# Side-chain swaps in an antibody Fv modelled against adenosylcobinamide kinase

The target was adenosylcobinamide kinase from Myxococcia, an enzyme of cobalamin biosynthesis, possibly represented here by one domain. The site consisted mainly of loops bordered by helices and strands, mixing hydrophobic and charged residues.

Target: MFTFVSGGLRSGKSNYALRRASELGAPPWLYVAPEIEGDDDLKARLARHRRDQDAIWRLKDAPEHLEHALDPELVDGHGAMVLDRFSLWLSGRLAAAPGVGDRALLDEVERLANRLYHCSIPVVLVTTEVGLGFLPAHVPDRRLVNVVGIANQILAERAGSVVFMVSGVAQRLR

Starting Fv: VH: DVQLQESGPSLVKPSQTLSLTCSVTGDSITNVVVSWIRKFPGNRLEYMGYVYNSEFEFYNPSLKSRISITRDTSKNQYYLDLNSVTTEDTATYYCANVNLDYWGQGTLVTVSA VL: DIVLTQSPATLSVTPGNSVSLSCRASQSVNTNLHWYQQKSHESPRLLIKAASRRESGIPSRFSGSGSGTDFTLSINSVETEDFGMYFCQQRFRQSVTFGGGTKLEIK

Folding the sequences together gives this model.
């Protein structure tokens, strides 16, 4: 069972997810996203700690294959997880393997959705809503928009709760 | 090595406020979030709450109208205030890190006329 | 609130024998169940986190199992230093509760 949260840039989707996760479970909480190490603002906000046992939020970089963020050895001992920046993770997957077909990546997203459905702790997944603007002229950018849009549909279908963020306001869709 | 130590009065009269201090040594409380727990006579443990900041905090609903947890980073201390105590608040009070991995020694507080 | 019921309330054992302590939750806590030991005049000590993960420095004779509503702490070949109180604790959702404890005493 997981919550699917989407929205545009600066929609408040990450803030919503952090608050929602803290309502779904007691600390410690797990925060998984790509490129955490380069995000000083995130670190300053969520976790200042010298030891893992003192962390209230435990920050981890997203693994290469995101379904492994749900492995028991990572998940166990946490009250909830935020899986943030899904669209950024997928973008990185597309860039790292330009010869990999979209079907193979979407099959990976199906496996992630199944792992999220069966996860032992509450998970709040955060993604970017795409496709409300003009299609990009550059073909690889168009591919990204299409793949993220389809991946979001796969994830939202399996989610127990679906939330759309607009201007800091949560709209529950399901 | 991080260590926690509770201090405060051992005897408090009914209707007064119980005030306890958790002193933290070995690290700054900017790095250590503290929870409060109490153990009643008869060995029942009750989780009381924590405060990290205004966004992340928890108070046990059974205590919510009476409990306040604060801190002073310059003294490296957390504080517990429990208002309007009764004899049923007689317990050993502990502070622990928020994840309950390590605890202080505990301090017995008796509420009695 | 999620109620944790521990049984038995008291368990008498001869050192060298093995025991199992039970903790039952009133509703599923998945694997968010932890075990503590408290000896006389000491503070609680974390033994097992997340149902089965032994904390660093805890002897291998301690093990935990279970998920959902039924959990077990096992102590193989009890040593004299193991006598005391044992508590289960859960942190599922915004609920943090403890069981009533099992006293492990010498037979």

All structures and outcomes were computed, and none was checked by experiment. H: and L: mark the antibody's heavy and light chains, each numbered sequentially; unprefixed residues belong to the target. Each mutant was made from the running best, initially the starting Fv, and compared with it.

## 1. H:V98A

This CDR-H3 swap was predicted to be strongly deleterious. H:Val98 had rested against Pro27 and Ile56, whereas the alanine mutant could not be placed reliably on the target. A lone methyl group probably left this hydrophobic patch underfilled.

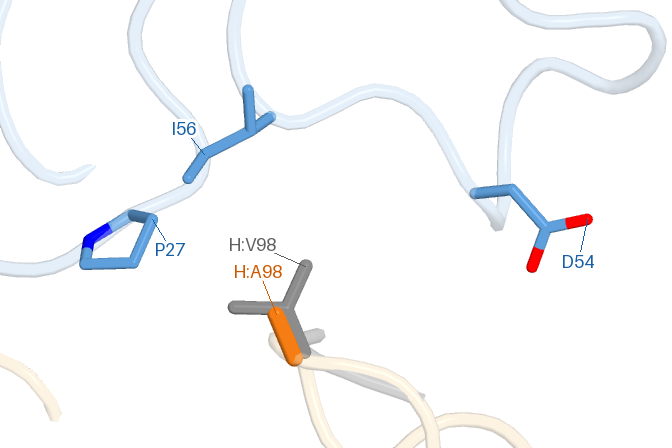
H:V98A laid onto the earlier pose near Pro27 and Ile56, with the old side chain gray, the new one orange and target residues blue. Here and below, any dashes link polar atoms that lie close in one sampled model; the text goes by what most predictions agree on, which may be fewer bonds.

## 2. L:V96R

Arginine at this CDR-L3 position was expected to reduce affinity sharply. L:Val96 had only grazed Ala26, and the mutant had no dependable binding mode. That marginal contact explained little, although a long, charged side chain may have lacked room.

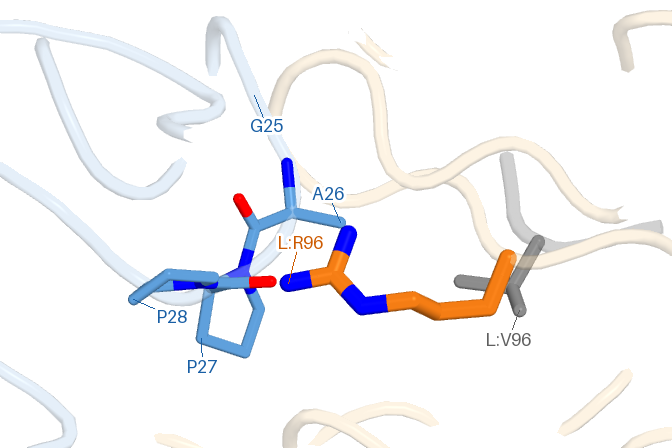
L:V96R superimposed on the earlier pose beside Gly25, Ala26, Pro27 and Pro28.

## 3. L:R53L

The model rated this CDR-L2 mutant far less likely to bind. L:Arg53 had formed a salt bridge with Asp76 and hydrogen bonds to the backbone of Pro72 and Glu73. Leucine can do neither, which plausibly explained why no clear pose emerged on this acidic surface.

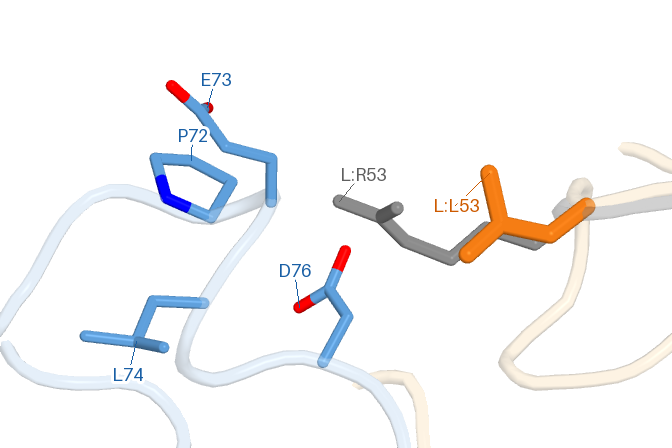
L:R53L overlaid on the earlier pose near Pro72, Glu73 and Asp76.

## 4. H:N99P and L:Q94T

Together, these swaps were predicted to diminish binding greatly. In CDR-H3, H:Asn99 had touched Pro28 and hydrogen-bonded to the backbone of Gln53 and Ala55. In CDR-L3, L:Gln94 had reached Glu23 and the Ser22 backbone. The mutant's placement was uncertain; proline's rigidity or threonine's shorter reach could have been responsible.

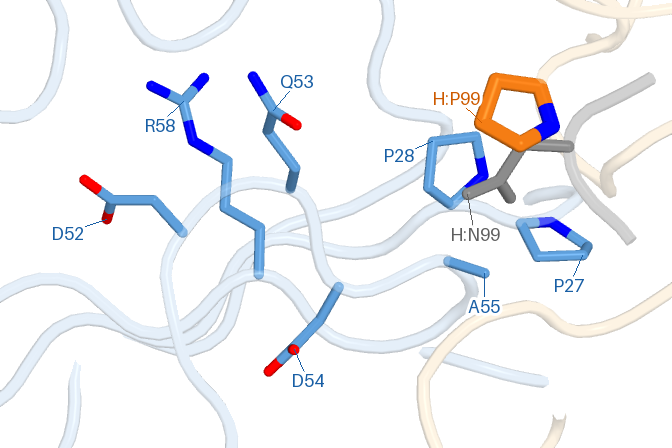
H:N99P with Pro28, Gln53 and Ala55.

## 5. H:F56Y and H:Y102S

This pair was predicted to be very harmful. H:Phe56 in CDR-H2 had nestled against Ser22, Trp29 and Trp57, while H:Tyr102 in CDR-H3 had lain against Gln53 and Asp54 and hydrogen-bonded to Arg51 and Asp54. No trustworthy complex resulted. Adding a hydroxyl beside the tryptophans and removing the other ring were both possible causes.

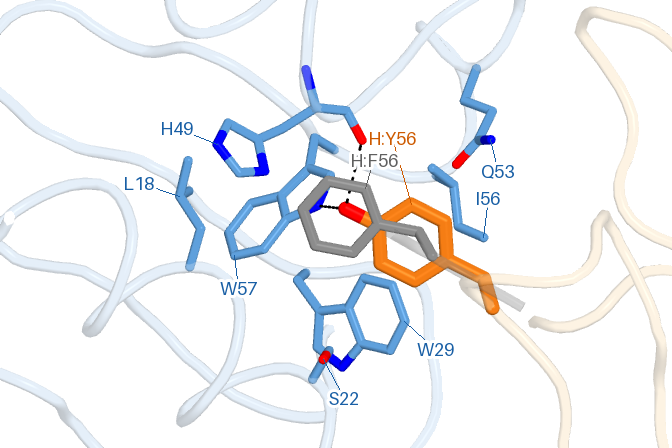
H:F56Y beside Ser22, Trp29 and Trp57.

## 6. H:E55N and H:N99Q

A large drop in affinity was expected for this mutant. Asparagine removed the charge that had paired H:Glu55, in CDR-H2, with Arg45, and glutamine lengthened the side chain next to Pro28. The pose was unresolved, and the two effects could not be separated.

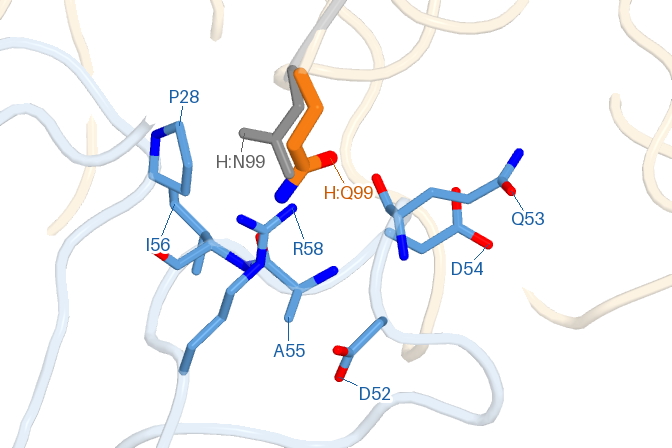
H:N99Q laid onto the earlier pose near Pro28, Gln53 and Ala55.

## 7. H:Y102E

Glutamate here was predicted to be highly deleterious. The mutant had no convincing pose, perhaps because it traded the tyrosine's ring contacts and hydrogen bonds for a negative charge next to Asp54.

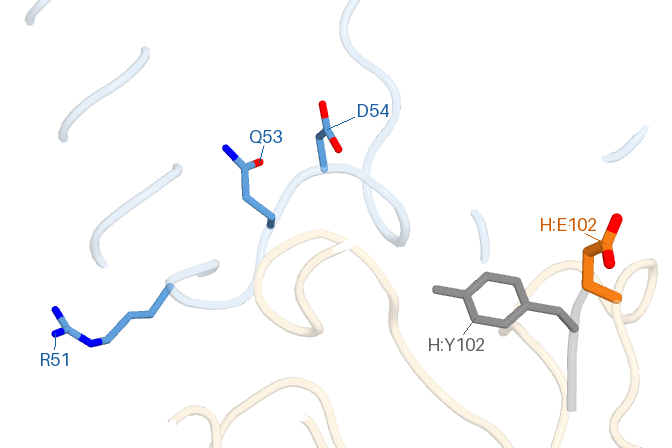
H:Y102E with Arg51, Gln53 and Asp54.

## 8. H:N31V

This CDR-H1 swap was predicted to be beneficial, and the mutant became the running best. Asparagine had contacted His49, and valine touched Arg48 as well, suggesting that a nonpolar group suited their ring and aliphatic surfaces. Elsewhere, H:Phe56 gained Leu46, while hydrogen bonds from H:Tyr102 to Arg51 and between the L:Arg93 and Ala26 backbones were lost.

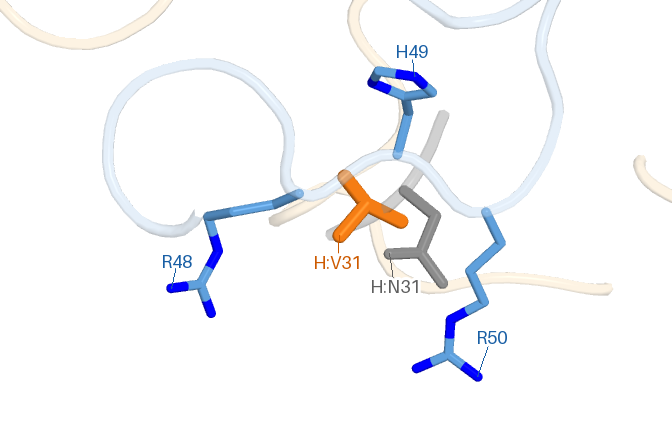
H:N31V beside Arg48, His49 and Arg50.

## 9. H:Y102F

Removing this hydroxyl was predicted to diminish binding severely. H:Tyr102 had still lain against Gln53 and Asp54 and hydrogen-bonded to the latter; with phenylalanine, the model found no reliable arrangement. Alongside the serine and glutamate mutants, this suggested a need for both the ring and its hydroxyl.

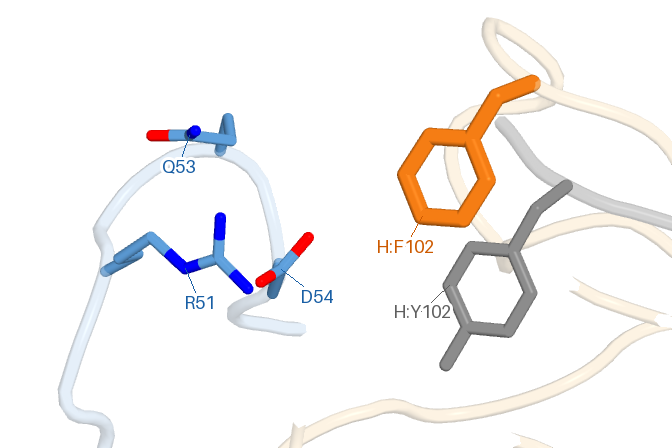
H:Y102F near Arg51, Gln53 and Asp54.

## 10. H:D27S and H:E55D

By the model, this double mutant was much less likely to bind. In CDR-H1, serine gave up the salt bridge from H:Asp27 to Arg50 and made no lasting contact. H:Asp55 kept the bridge to Arg45 and added one to Arg19, but H:Tyr52 lost its hydrogen bond to the Arg45 backbone. The extra ion pair apparently did not compensate, though neither swap was isolated.

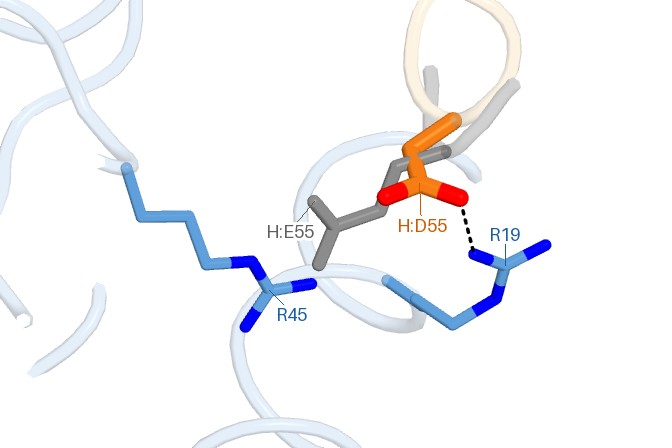
H:E55D with Arg19 and Arg45.

## 11. H:N99A and L:N32Q

The combination was predicted to boost binding, and both swaps were carried forward. H:Ala99 retained Pro28 but gave up the hydrogen bonds to Gln53 and Ala55. In CDR-L1, asparagine had merely brushed Gly77 and His78, whereas the longer L:Gln32 hydrogen-bonded to Asp76, Ser120 and the Gly77 backbone and touched Ile121. This network was a plausible source of the gain, although the swaps were only assessed together. The contact of H:Val31 with Arg48 and the bridge from H:Asp27 to Arg50 both disappeared, so neither seemed essential.

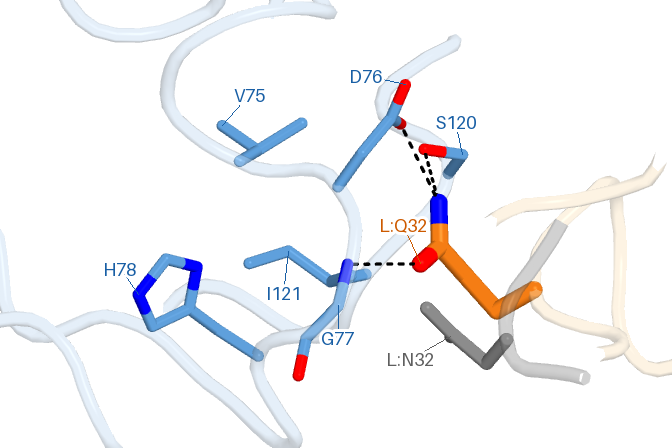
L:N32Q among Asp76, Gly77, Ser120 and Ile121.

## 12. L:R93W

Tryptophan at this CDR-L3 position was expected to enhance affinity, giving a new running best. Arginine had made a main-chain hydrogen bond with Leu24. L:Trp93 kept it, added main-chain bonds with Gly25 and Ala26, and leaned against Leu24. Because those bonds did not involve the side chain, the indole probably helped by seating the loop against the leucine.

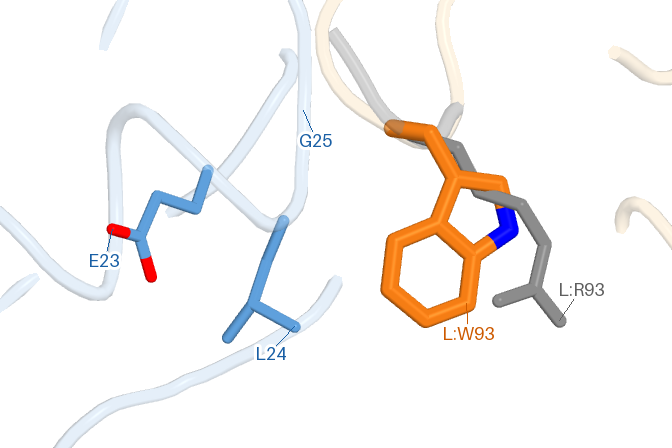
L:R93W beside Glu23, Leu24 and Gly25.

## 13. H:Y50F and L:A50L

These swaps, in CDR-H2 and CDR-L2, were predicted to be markedly harmful. H:Phe50 kept the tyrosine's contacts with Pro27 and Ile56 and added Trp29, while L:Leu50 touched Gly77 instead of alanine's partner, Asp76. H:Tyr52 lost a hydrogen bond to the Leu46 backbone, but H:Asp27 regained its salt bridge. These mixed changes did not explain so large a decline.

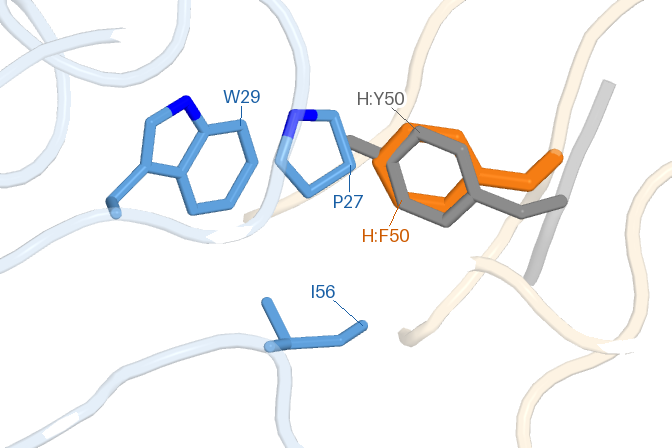
H:Y50F with Pro27, Trp29 and Ile56.

## 14. L:K49R

This framework swap was predicted to be neutral and was not retained. Lysine had touched Gly77; arginine also reached Asp76 but formed no salt bridge. Either long, basic side chain appeared acceptable.

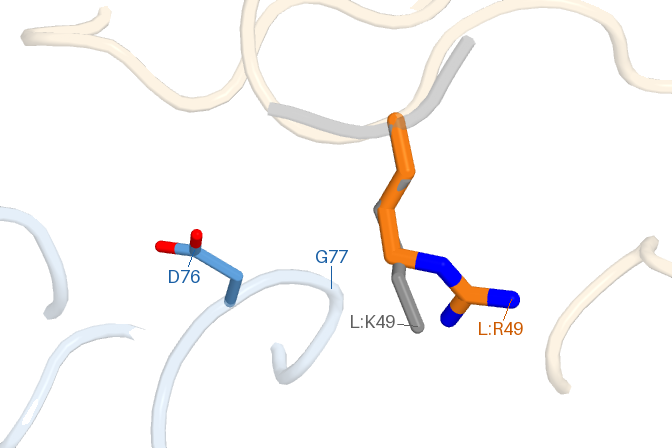
L:K49R near Asp76 and Gly77.

## Final design and preferences of the site

The best design overall was mutant 12, carrying H:N31V, H:N99A, L:N32Q and L:R93W. It had a confidently modelled interface and was predicted to bind far better than the starting Fv.

Final Fv: VH: DVQLQESGPSLVKPSQTLSLTCSVTGDSITVVVVSWIRKFPGNRLEYMGYVYNSEFEFYNPSLKSRISITRDTSKNQYYLDLNSVTTEDTATYYCANVALDYWGQGTLVTVSA VL: DIVLTQSPATLSVTPGNSVSLSCRASQSVNTQLHWYQQKSHESPRLLIKAASRRESGIPSRFSGSGSGTDFTLSINSVETEDFGMYFCQQRFWQSVTFGGGTKLEIK

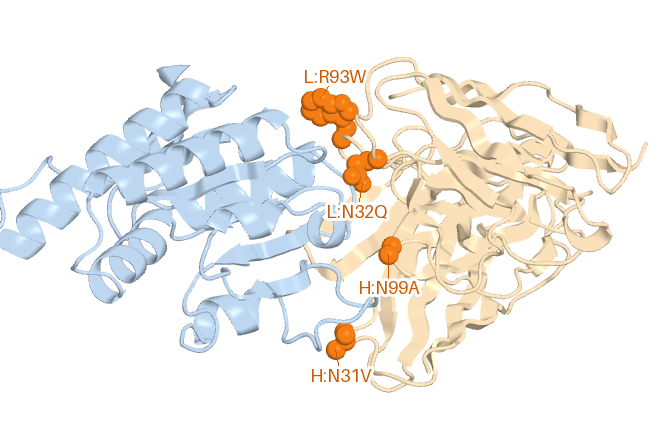
The final complex, with the target pale blue, the binder pale orange and side chains that differ from the start as orange spheres.

The predictions favored hydrophobic cover for the target's nonpolar surfaces: H:Val98 and H:Tyr50 on Pro27 and Ile56, H:Phe56 against Trp29 and Trp57, and L:Trp93 on Leu24. Valine was also preferred to asparagine at H:31, although its direct contacts did not persist. At the polar surfaces, they favored H:Tyr102 hydrogen-bonded to Asp54 and a positive L:Arg53 paired with Asp76. The best design also kept an acidic H:Glu55 opposite Arg45, and combined a small H:Ala99 with an L:Gln32 long enough to link Asp76 and Ser120.

The clearest changes to avoid, by the model, were shrinking H:Val98, placing arginine at L:96, making L:53 hydrophobic, and replacing H:Tyr102 with phenylalanine or glutamate. The other disfavored swaps appeared only in pairs, leaving their individual costs unknown.